The starting design is a 63-residue minibinder modelled against a DUF192 domain-containing protein from Betaproteobacteria. It lays a short strand along one of the target's strands, with a helix on either side of that strand in the chain.

Target sequence: MKRLIHILLITFTSLVAMAQDGPQTNLPRIKLQAGMYQIDAQVAQTPEQRSIGLMYRAEMPTHEGMLFVFEQPSAQCFWMKNTLLPLTAAFVADDGTIVNLADMKPQTTDAHCSTKPVRFVLEMHQGWFAKKGFKAGTRLGGTPFKP

Starting binder sequence: DKTLEIALKKLDPFIYAREDSGAKYATMILDDEEMEVLQALLKFMKDKGLSPEEAYEVVKAAQ

Folding the sequences together gives this model.
């Protein structure tokens, strides 16, 4: 009886700890294009997926990112709560045009907002766009964007 | 002042998302005038080094 209680407590605490915090890493992927570069984006489409985003992620390959997809164009404000990686958010119009870019400091809660209503937000490693010469007005390619 | 009050109420979700939800974003359906208010508020926050809560209270008190 005492051994069963200890085993149950150990397994209960382990289960709770495993469910408490963790990166989401098993989202559908899509290929996007920026000039000659290809982006391998995980797609956050549901409210739950978008709410977690890249939180708790300790590393990510340089060519990978996350595309947040919303049902309708809206003002989108993003922040870096529980987010360890330095990121740049691209706020992207329906035709793939970058409306504005925001460099976001890890584990900060100041808001970074789209300057126009958008349905798409693409997070990449901070500096990814700037190093490749991409800026507001750059048009991204890929299936979710209108031709 | 009426448009400002409406815009301030719409900013409330991003304050909550910072405090309790763990959410990474807030979505606001804003018309063009409300969007301009948001941009002005964000610029004010940056220029003055204010948190959203501080800027919200300053703008609210100025009504």
């Amino acid at each position: 009886m005492k051994r069963l209680i200890h085993i149950l407590l150990i397994t209960f605490t382990s289960l709770v700890a495993m469910a408490q915090d963790g990166p989401q890493t098993n989202l559908p992927r899509i290929k996007l294009q920026a000039g000659m570069y290809q982006i391998d984006a995980q797609v956050a489409q549901t409210p739950e997926q978008r709410s977690i985003g890249l939180m708790y992620r300790a590393e990510m390959p340089t060519h990978e990112g996350m595309l947040f997809v919303f049902e309708q164009p809206s003002a989108q404000c993003f922040w870096m709560k529980n987010t360890l990686l330095p990121l740049t958010a691209a706020f992207v119009a329906d035709d793939g045009t970058i409306v504005n870019l925001a460099d976001m400091k890890p584990q900060t809660t100041d808001a970074h907002c789209s300057t126009k209503p958008v349905r798409f937000v693409l997070e990449m490693h901070q500096g990814w766009f700037a190093k490749k010469g991409f800026k507001a007005g750059t048009r991204l390619g890929g299936t979710p964007f209108k031709p | 002042d009426k448009t400002l009050e409406i815009a301030l109420k719409k900013l409330d979700p991003f304050i909550y998302a910072r405090e309790d939800s763990g959410a990474k974003y807030a979505t606001m359906i804003l018309d063009d005038e409300e969007m301009e208010v948001l941009q002005a508020l964000l610029k004010f926050m940056k220029d003055k080094g204010l948190s959203p809560e501080e800027a919200y209270e300053v703008v609210k008190a100025a009504q």

Binder Ala26 and Met28 pair through their backbones with target Cys77 and Ala75. In the preceding loop, binder Lys24 lies against target Phe68 and Phe78 and forms a salt bridge with Glu123. From the binder's first helix, Phe14 and Ala17 rest on target Trp79, while the second helix covers target Ala75 and the stretch from Cys113 to Pro117. All structures and binding outcomes here are computational estimates, and none has been measured.

The first trial, A17F/M35F, leaves predicted affinity about level. The pose shifts: binder Phe17 loses alanine's contact with target Trp79, while Phe35, in the second helix, keeps methionine's partners and adds target Thr115. The effects may be small or may cancel, and the starting sequence remains the working design.

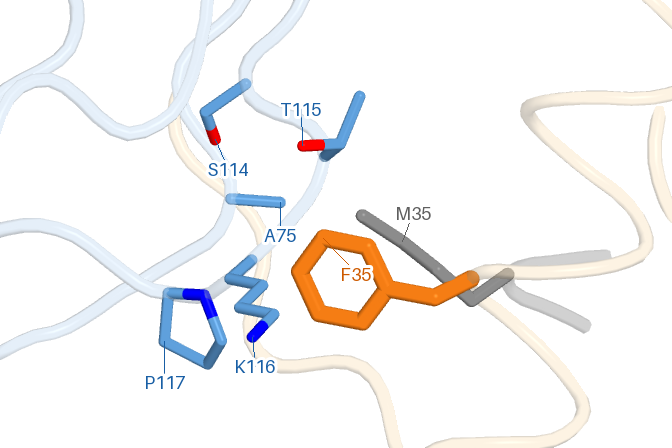
M35F beside target Ala75, Thr115, Lys116 and Pro117, with the old binder laid onto the new pose, the old side chain gray, the new one orange and target residues blue. Here and below, any dashes link polar atoms that lie close in one sampled model; the discussion ignores those that don't recur across predictions.

D32E is predicted to be harmless, but brings no gain and is not kept. Neither acid makes steady contact with the target from this site in the second helix.

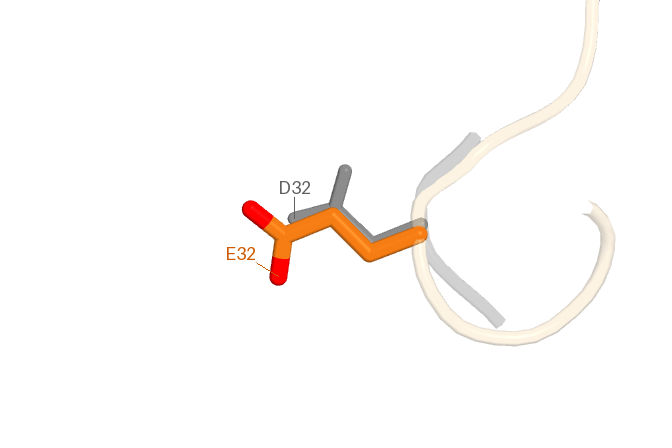
D32E, with no target residue near enough to draw.

With A23L/T27S, predicted affinity falls. Binder Ala23 in the loop normally touches target Ser51 and hydrogen-bonds through its backbone to Trp79, while binder Thr27 in the strand bonds to and leans on target Gln76. The variant cannot be placed reliably, so its contacts are unknown and neither substitution can be singled out.

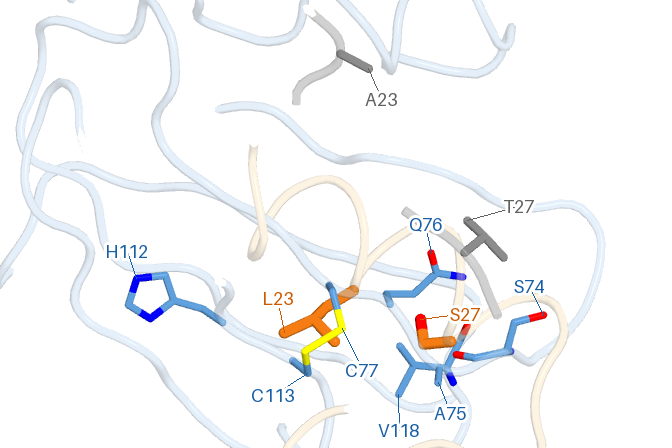
A23L/T27S laid onto the earlier design's pose, near target Ser74, Ala75, Gln76 and Cys77.

I29D raises predicted affinity and enters the working design. In the loop after the binder's strand, isoleucine only grazes target Gln72 and Ser74, whereas aspartate hydrogen-bonds to Ser74. A short polar group probably suits this polar edge better than a hydrocarbon does.

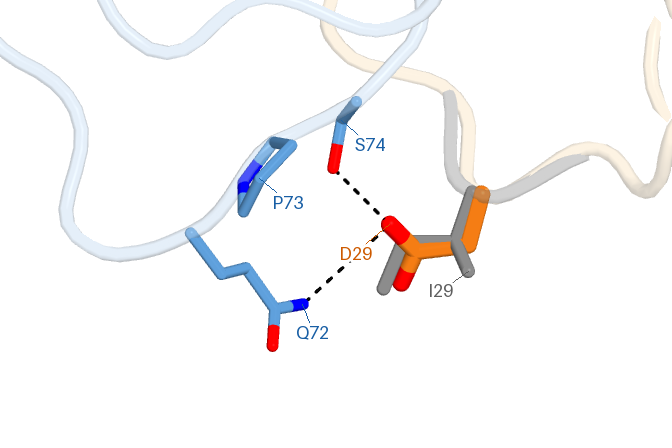
I29D beside target Gln72, Pro73 and Ser74.

A17W/A26V is predicted to be helpful, and both substitutions are carried forward. Binder Ala17 has no steady contact at this stage, but tryptophan reaches from the first helix to target Cys77, Phe78, Trp79 and Ala111. Binder Val26 preserves the backbone pairing with target Cys77, although positions 14 and 26 both lose touch with target Trp79. The broad indole seems well matched to this largely nonpolar patch, but this trial alone cannot divide the credit.

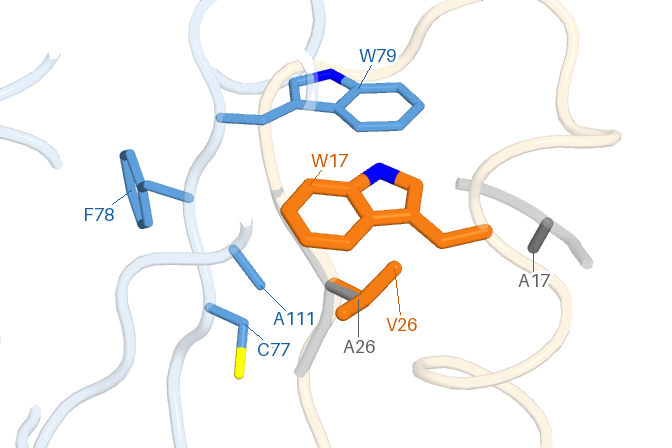
A17W/A26V with target Cys77, Phe78, Trp79 and Ala111.

Predicted affinity falls sharply with W17L/K24M. Binder Leu17 holds none of tryptophan's contacts. Binder Met24 retains the backbone pairing with target Ser51 and Trp79 and finds nonpolar neighbours, but cannot reproduce lysine's salt bridge to target Glu123 or its side-chain bond to the Trp79 backbone. Either substitution could account for the fall.

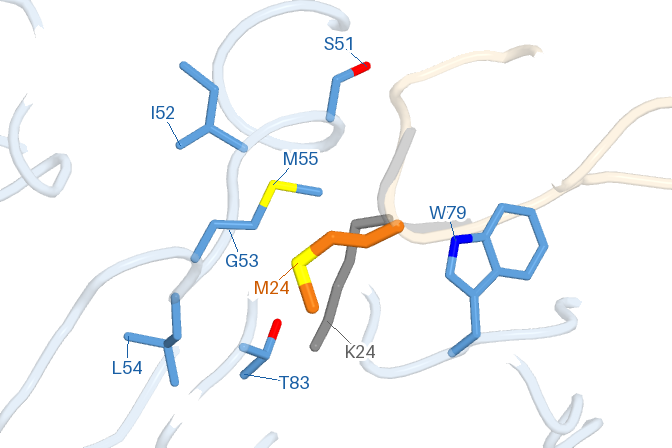
K24M among target Ser51, Ile52, Gly53, Met55, Trp79 and Thr83.

L4M/D29E makes little difference to predicted affinity and is set aside. Binder position 4, in the first helix, has no steady target contact in either form. The longer Glu29 bonds to target Gln72 in place of Ser74, apparently an even exchange.

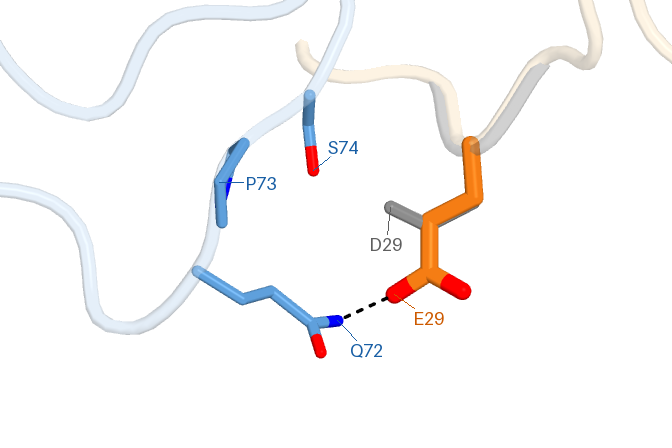
D29E beside target Gln72, Pro73 and Ser74.

K10I produces a large rise in predicted affinity and joins the working design. The contacts do not explain it: neither residue steadily touches the target, and binder Tyr25 even loses its contact with target Ser51. Isoleucine might settle the first helix within the binder's own fold, but that is conjecture.

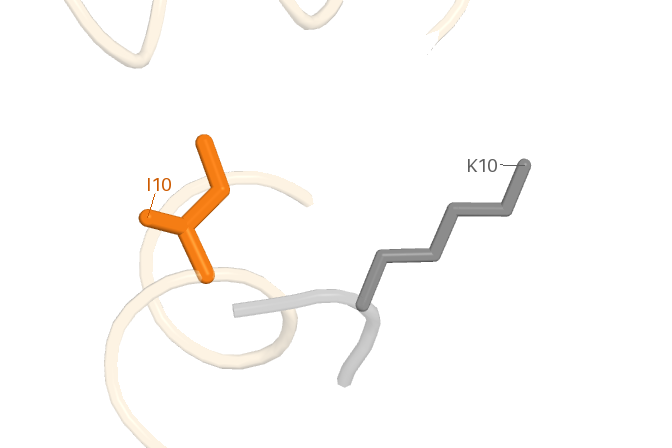
K10I, with the old binder laid onto the new pose and no target residue close enough to show.

K24I is predicted to be very harmful. Isoleucine keeps the loop's backbone pairing and still touches target Met55, Phe68 and Phe78, but the salt bridge to Glu123 and the side-chain bonds to Thr83 and the Trp79 backbone disappear. Binder Trp17 also loses much of its packing. The site appears to need both parts of lysine, a hydrocarbon stem for the aromatic rings and a charged tip for the polar groups.

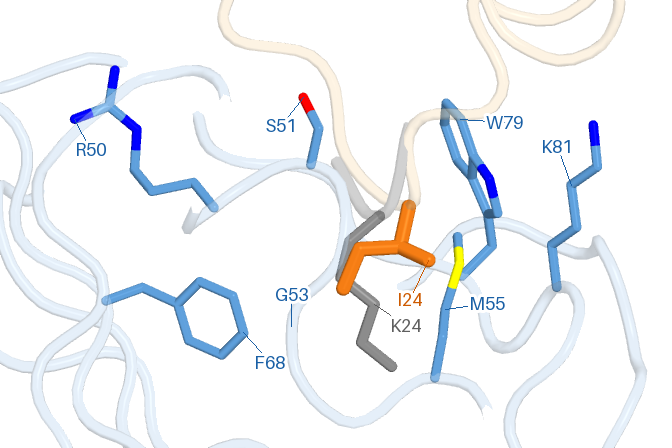
K24I among target Ser51, Met55, Phe68 and Trp79.

M28H lowers predicted affinity steeply. The strand's backbone bond to target Ala75 survives, and the only contact lost is that of binder Leu30 with the same alanine. This hardly explains so large an effect, though a rigid, polar ring may fit poorly where flexible methionine sat.

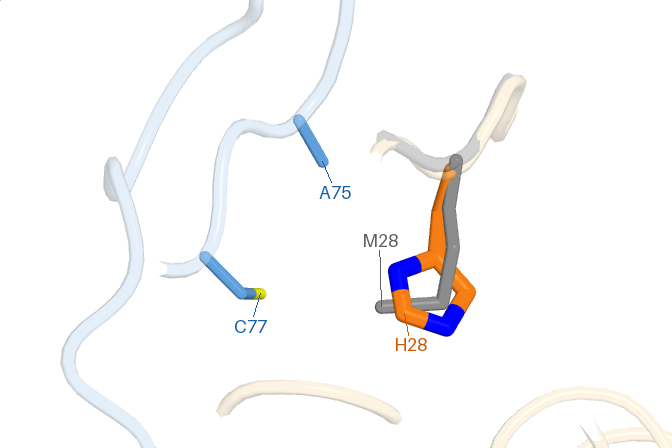
M28H beside target Ala75 and Cys77.

F14H brings a large fall in predicted affinity. In the working design, Phe14 extends from the first helix onto target Cys77, Ala111 and Cys113. Histidine makes no steady contact, and binder Trp17 and Arg18 lose contacts too. The nonpolar ring probably both covers this patch and helps seat the helix.

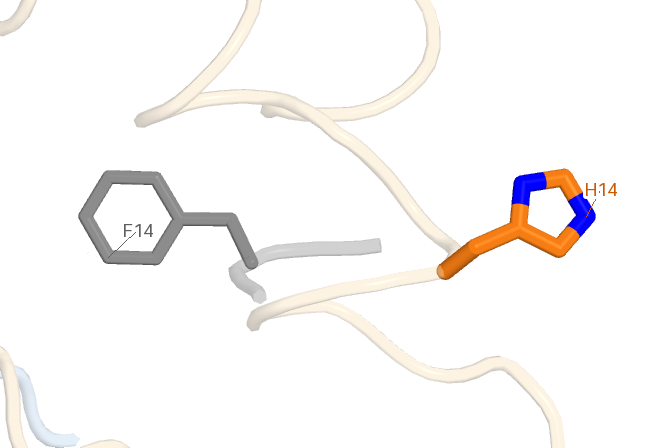
F14H, with the old binder laid onto the new pose and no target residue within drawing range.

V26D is predicted to be harmful. The strand still pairs with target Cys77, and binder Arg18 and Tyr25 even gain contacts, so lost contacts are not the explanation. A plausible cost is placing a charge beside the nonpolar surface around target Cys77.

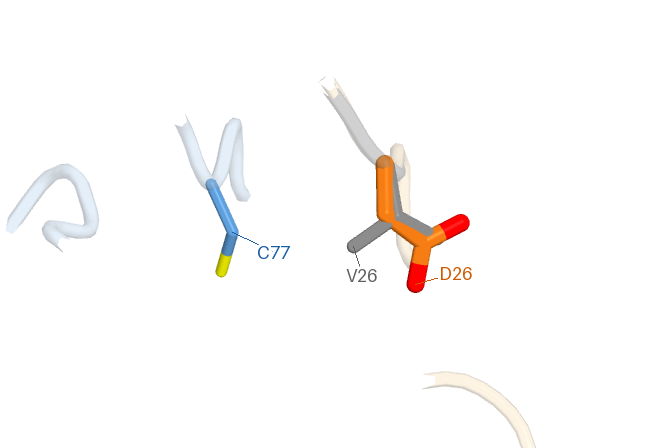
V26D next to target Cys77.

With W17F, predicted affinity drops a long way. Phenylalanine touches target Trp79 but lacks tryptophan's reach to Cys77, Phe78 and Ala111, and binder Phe14 lets go of target Cys113. An aromatic ring alone seems insufficient.

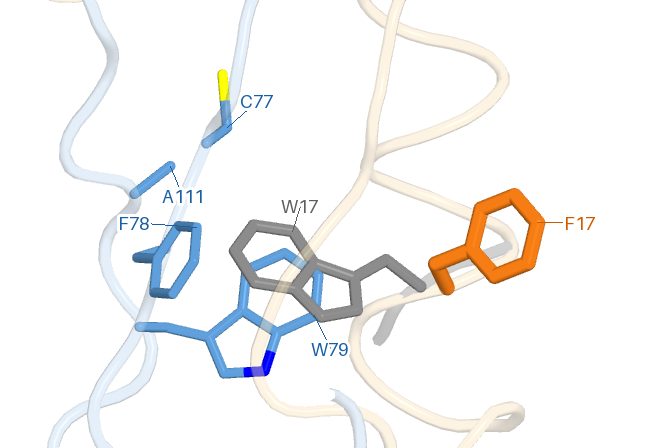
W17F with target Cys77, Phe78, Trp79 and Ala111.

W17A, which restores the starting residue, is predicted to be strongly harmful. Alanine touches only target Trp79, and binder Lys24 loses its bond to target Thr83. Because binder Val26 stays in place, this reversal isolates tryptophan's contribution and suggests that it drove the earlier joint gain.

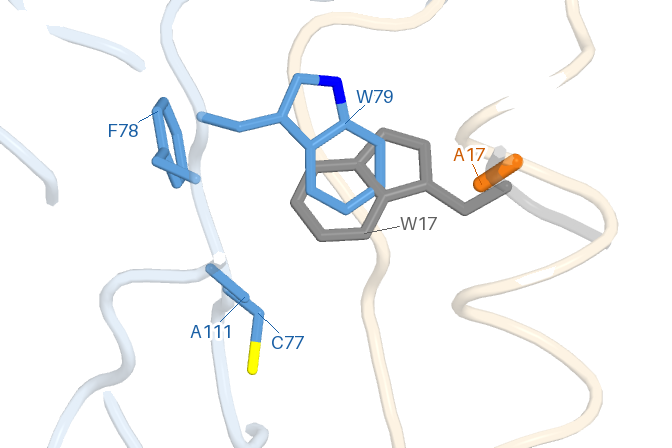
W17A beside target Cys77, Phe78, Trp79 and Ala111.

W17Y also sends predicted affinity far down. Like phenylalanine, tyrosine keeps only the contact with target Trp79, and its hydroxyl finds no steady target partner. Taken together, the variants suggest that it takes the fused rings of an indole to span this patch.

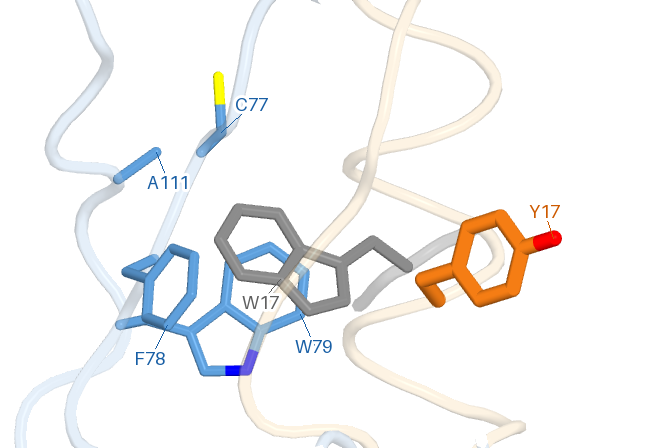
W17Y facing target Cys77, Phe78, Trp79 and Ala111.

V26E/L38W is predicted to be very harmful. In the binder's second helix, Trp38 keeps leucine's contact with target Cys113, reaches Cys77 and bonds to the Ser114 backbone, while binder Glu26 maintains the strand pairing. Nearby packing is rearranged: binder Met28 meets target Ala75 as binder Leu30 and Met35 leave it, and binder Gln39 comes off target Thr115. The acid, the added bulk or both may outweigh the new contacts.

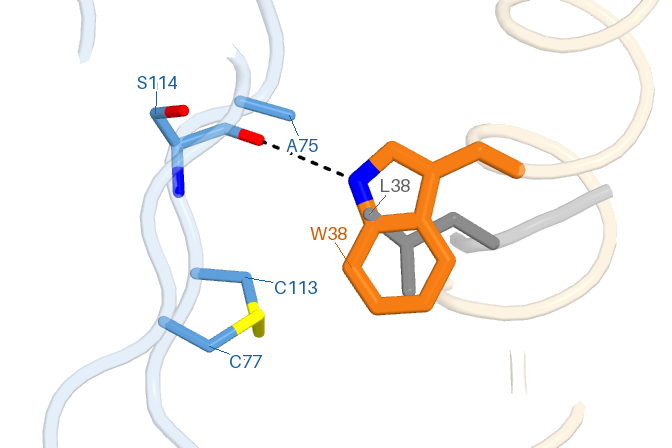
L38W among target Ala75, Cys77, Cys113 and Ser114.

Predicted affinity falls with V26F. As with aspartate, the backbone bond to target Cys77 persists and binder Arg18 and Tyr25 gain contacts, leaving the decline without a clear cause. Since a charged residue and a large nonpolar one both fare worse than valine, this strand position may prefer a compact, uncharged side chain.

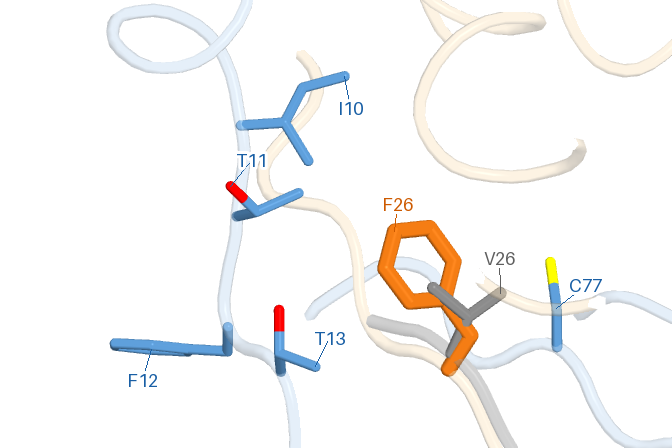
V26F, with the old binder laid onto the new pose, near target Cys77 and target residues Ile10 to Thr13.

D29N is predicted to be harmless, without improving on the working design. Asparagine makes the same hydrogen bond to target Ser74 as aspartate, which suggests that polarity matters more than charge in this loop.

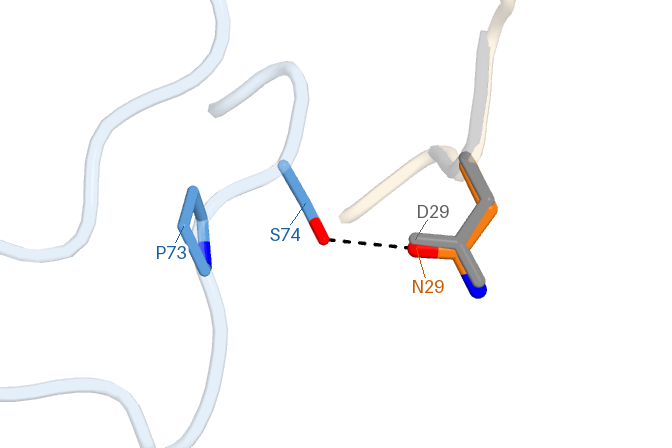
D29N beside target Pro73 and Ser74.

F14K cuts predicted affinity severely. Lysine gives up phenylalanine's packing against target Cys77, Ala111 and Cys113. As with histidine, binder Trp17 loses target Phe78, and binder Arg18 loses target Trp79 and Thr109. A new contact between binder Leu42 and target Ala111 apparently cannot make up for the missing ring.

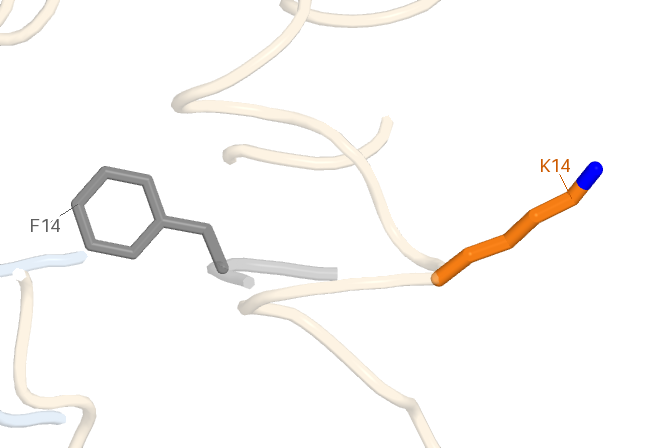
F14K, with the old binder laid onto the new pose and no target residue near enough to appear.

The best design overall carries K10I/A17W/A26V/D29 in place of the starting residues, the last arising from I29D. Its predicted affinity is far above that of the start, and its interface is modelled with confidence.

Final binder sequence: DKTLEIALKILDPFIYWREDSGAKYVTMDLDDEEMEVLQALLKFMKDKGLSPEEAYEVVKAAQ

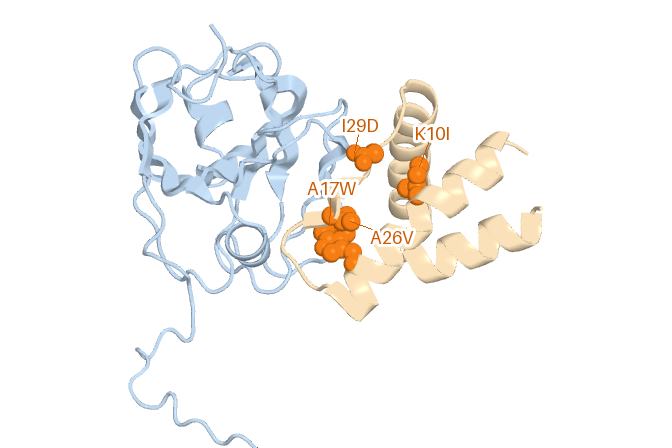
The whole final complex, with the target pale blue, the binder pale orange and the side chains that differ from the start as orange spheres.

Against this target, the predictions favor a binder strand paired with target Ala75 and Cys77, with compact valine at binder position 26 and methionine over histidine at 28. In the preceding loop they favor Lys24, whose stem lies against the target's aromatic rings and whose charge meets target Glu123. From the first helix, binder Phe14 and Trp17 cover the nonpolar surface formed by target Cys77 to Trp79, Ala111 and Cys113. Binder position 29 does well with a hydrogen-bonding side chain, acidic or neutral, and isoleucine is strongly preferred to lysine at position 10 despite making no steady target contact.

The predictions argue against polar replacements for binder Phe14, smaller residues in place of Trp17, a purely hydrophobic residue at 24, and an acid or a bulky ring at 26, even when the backbone pairing survives.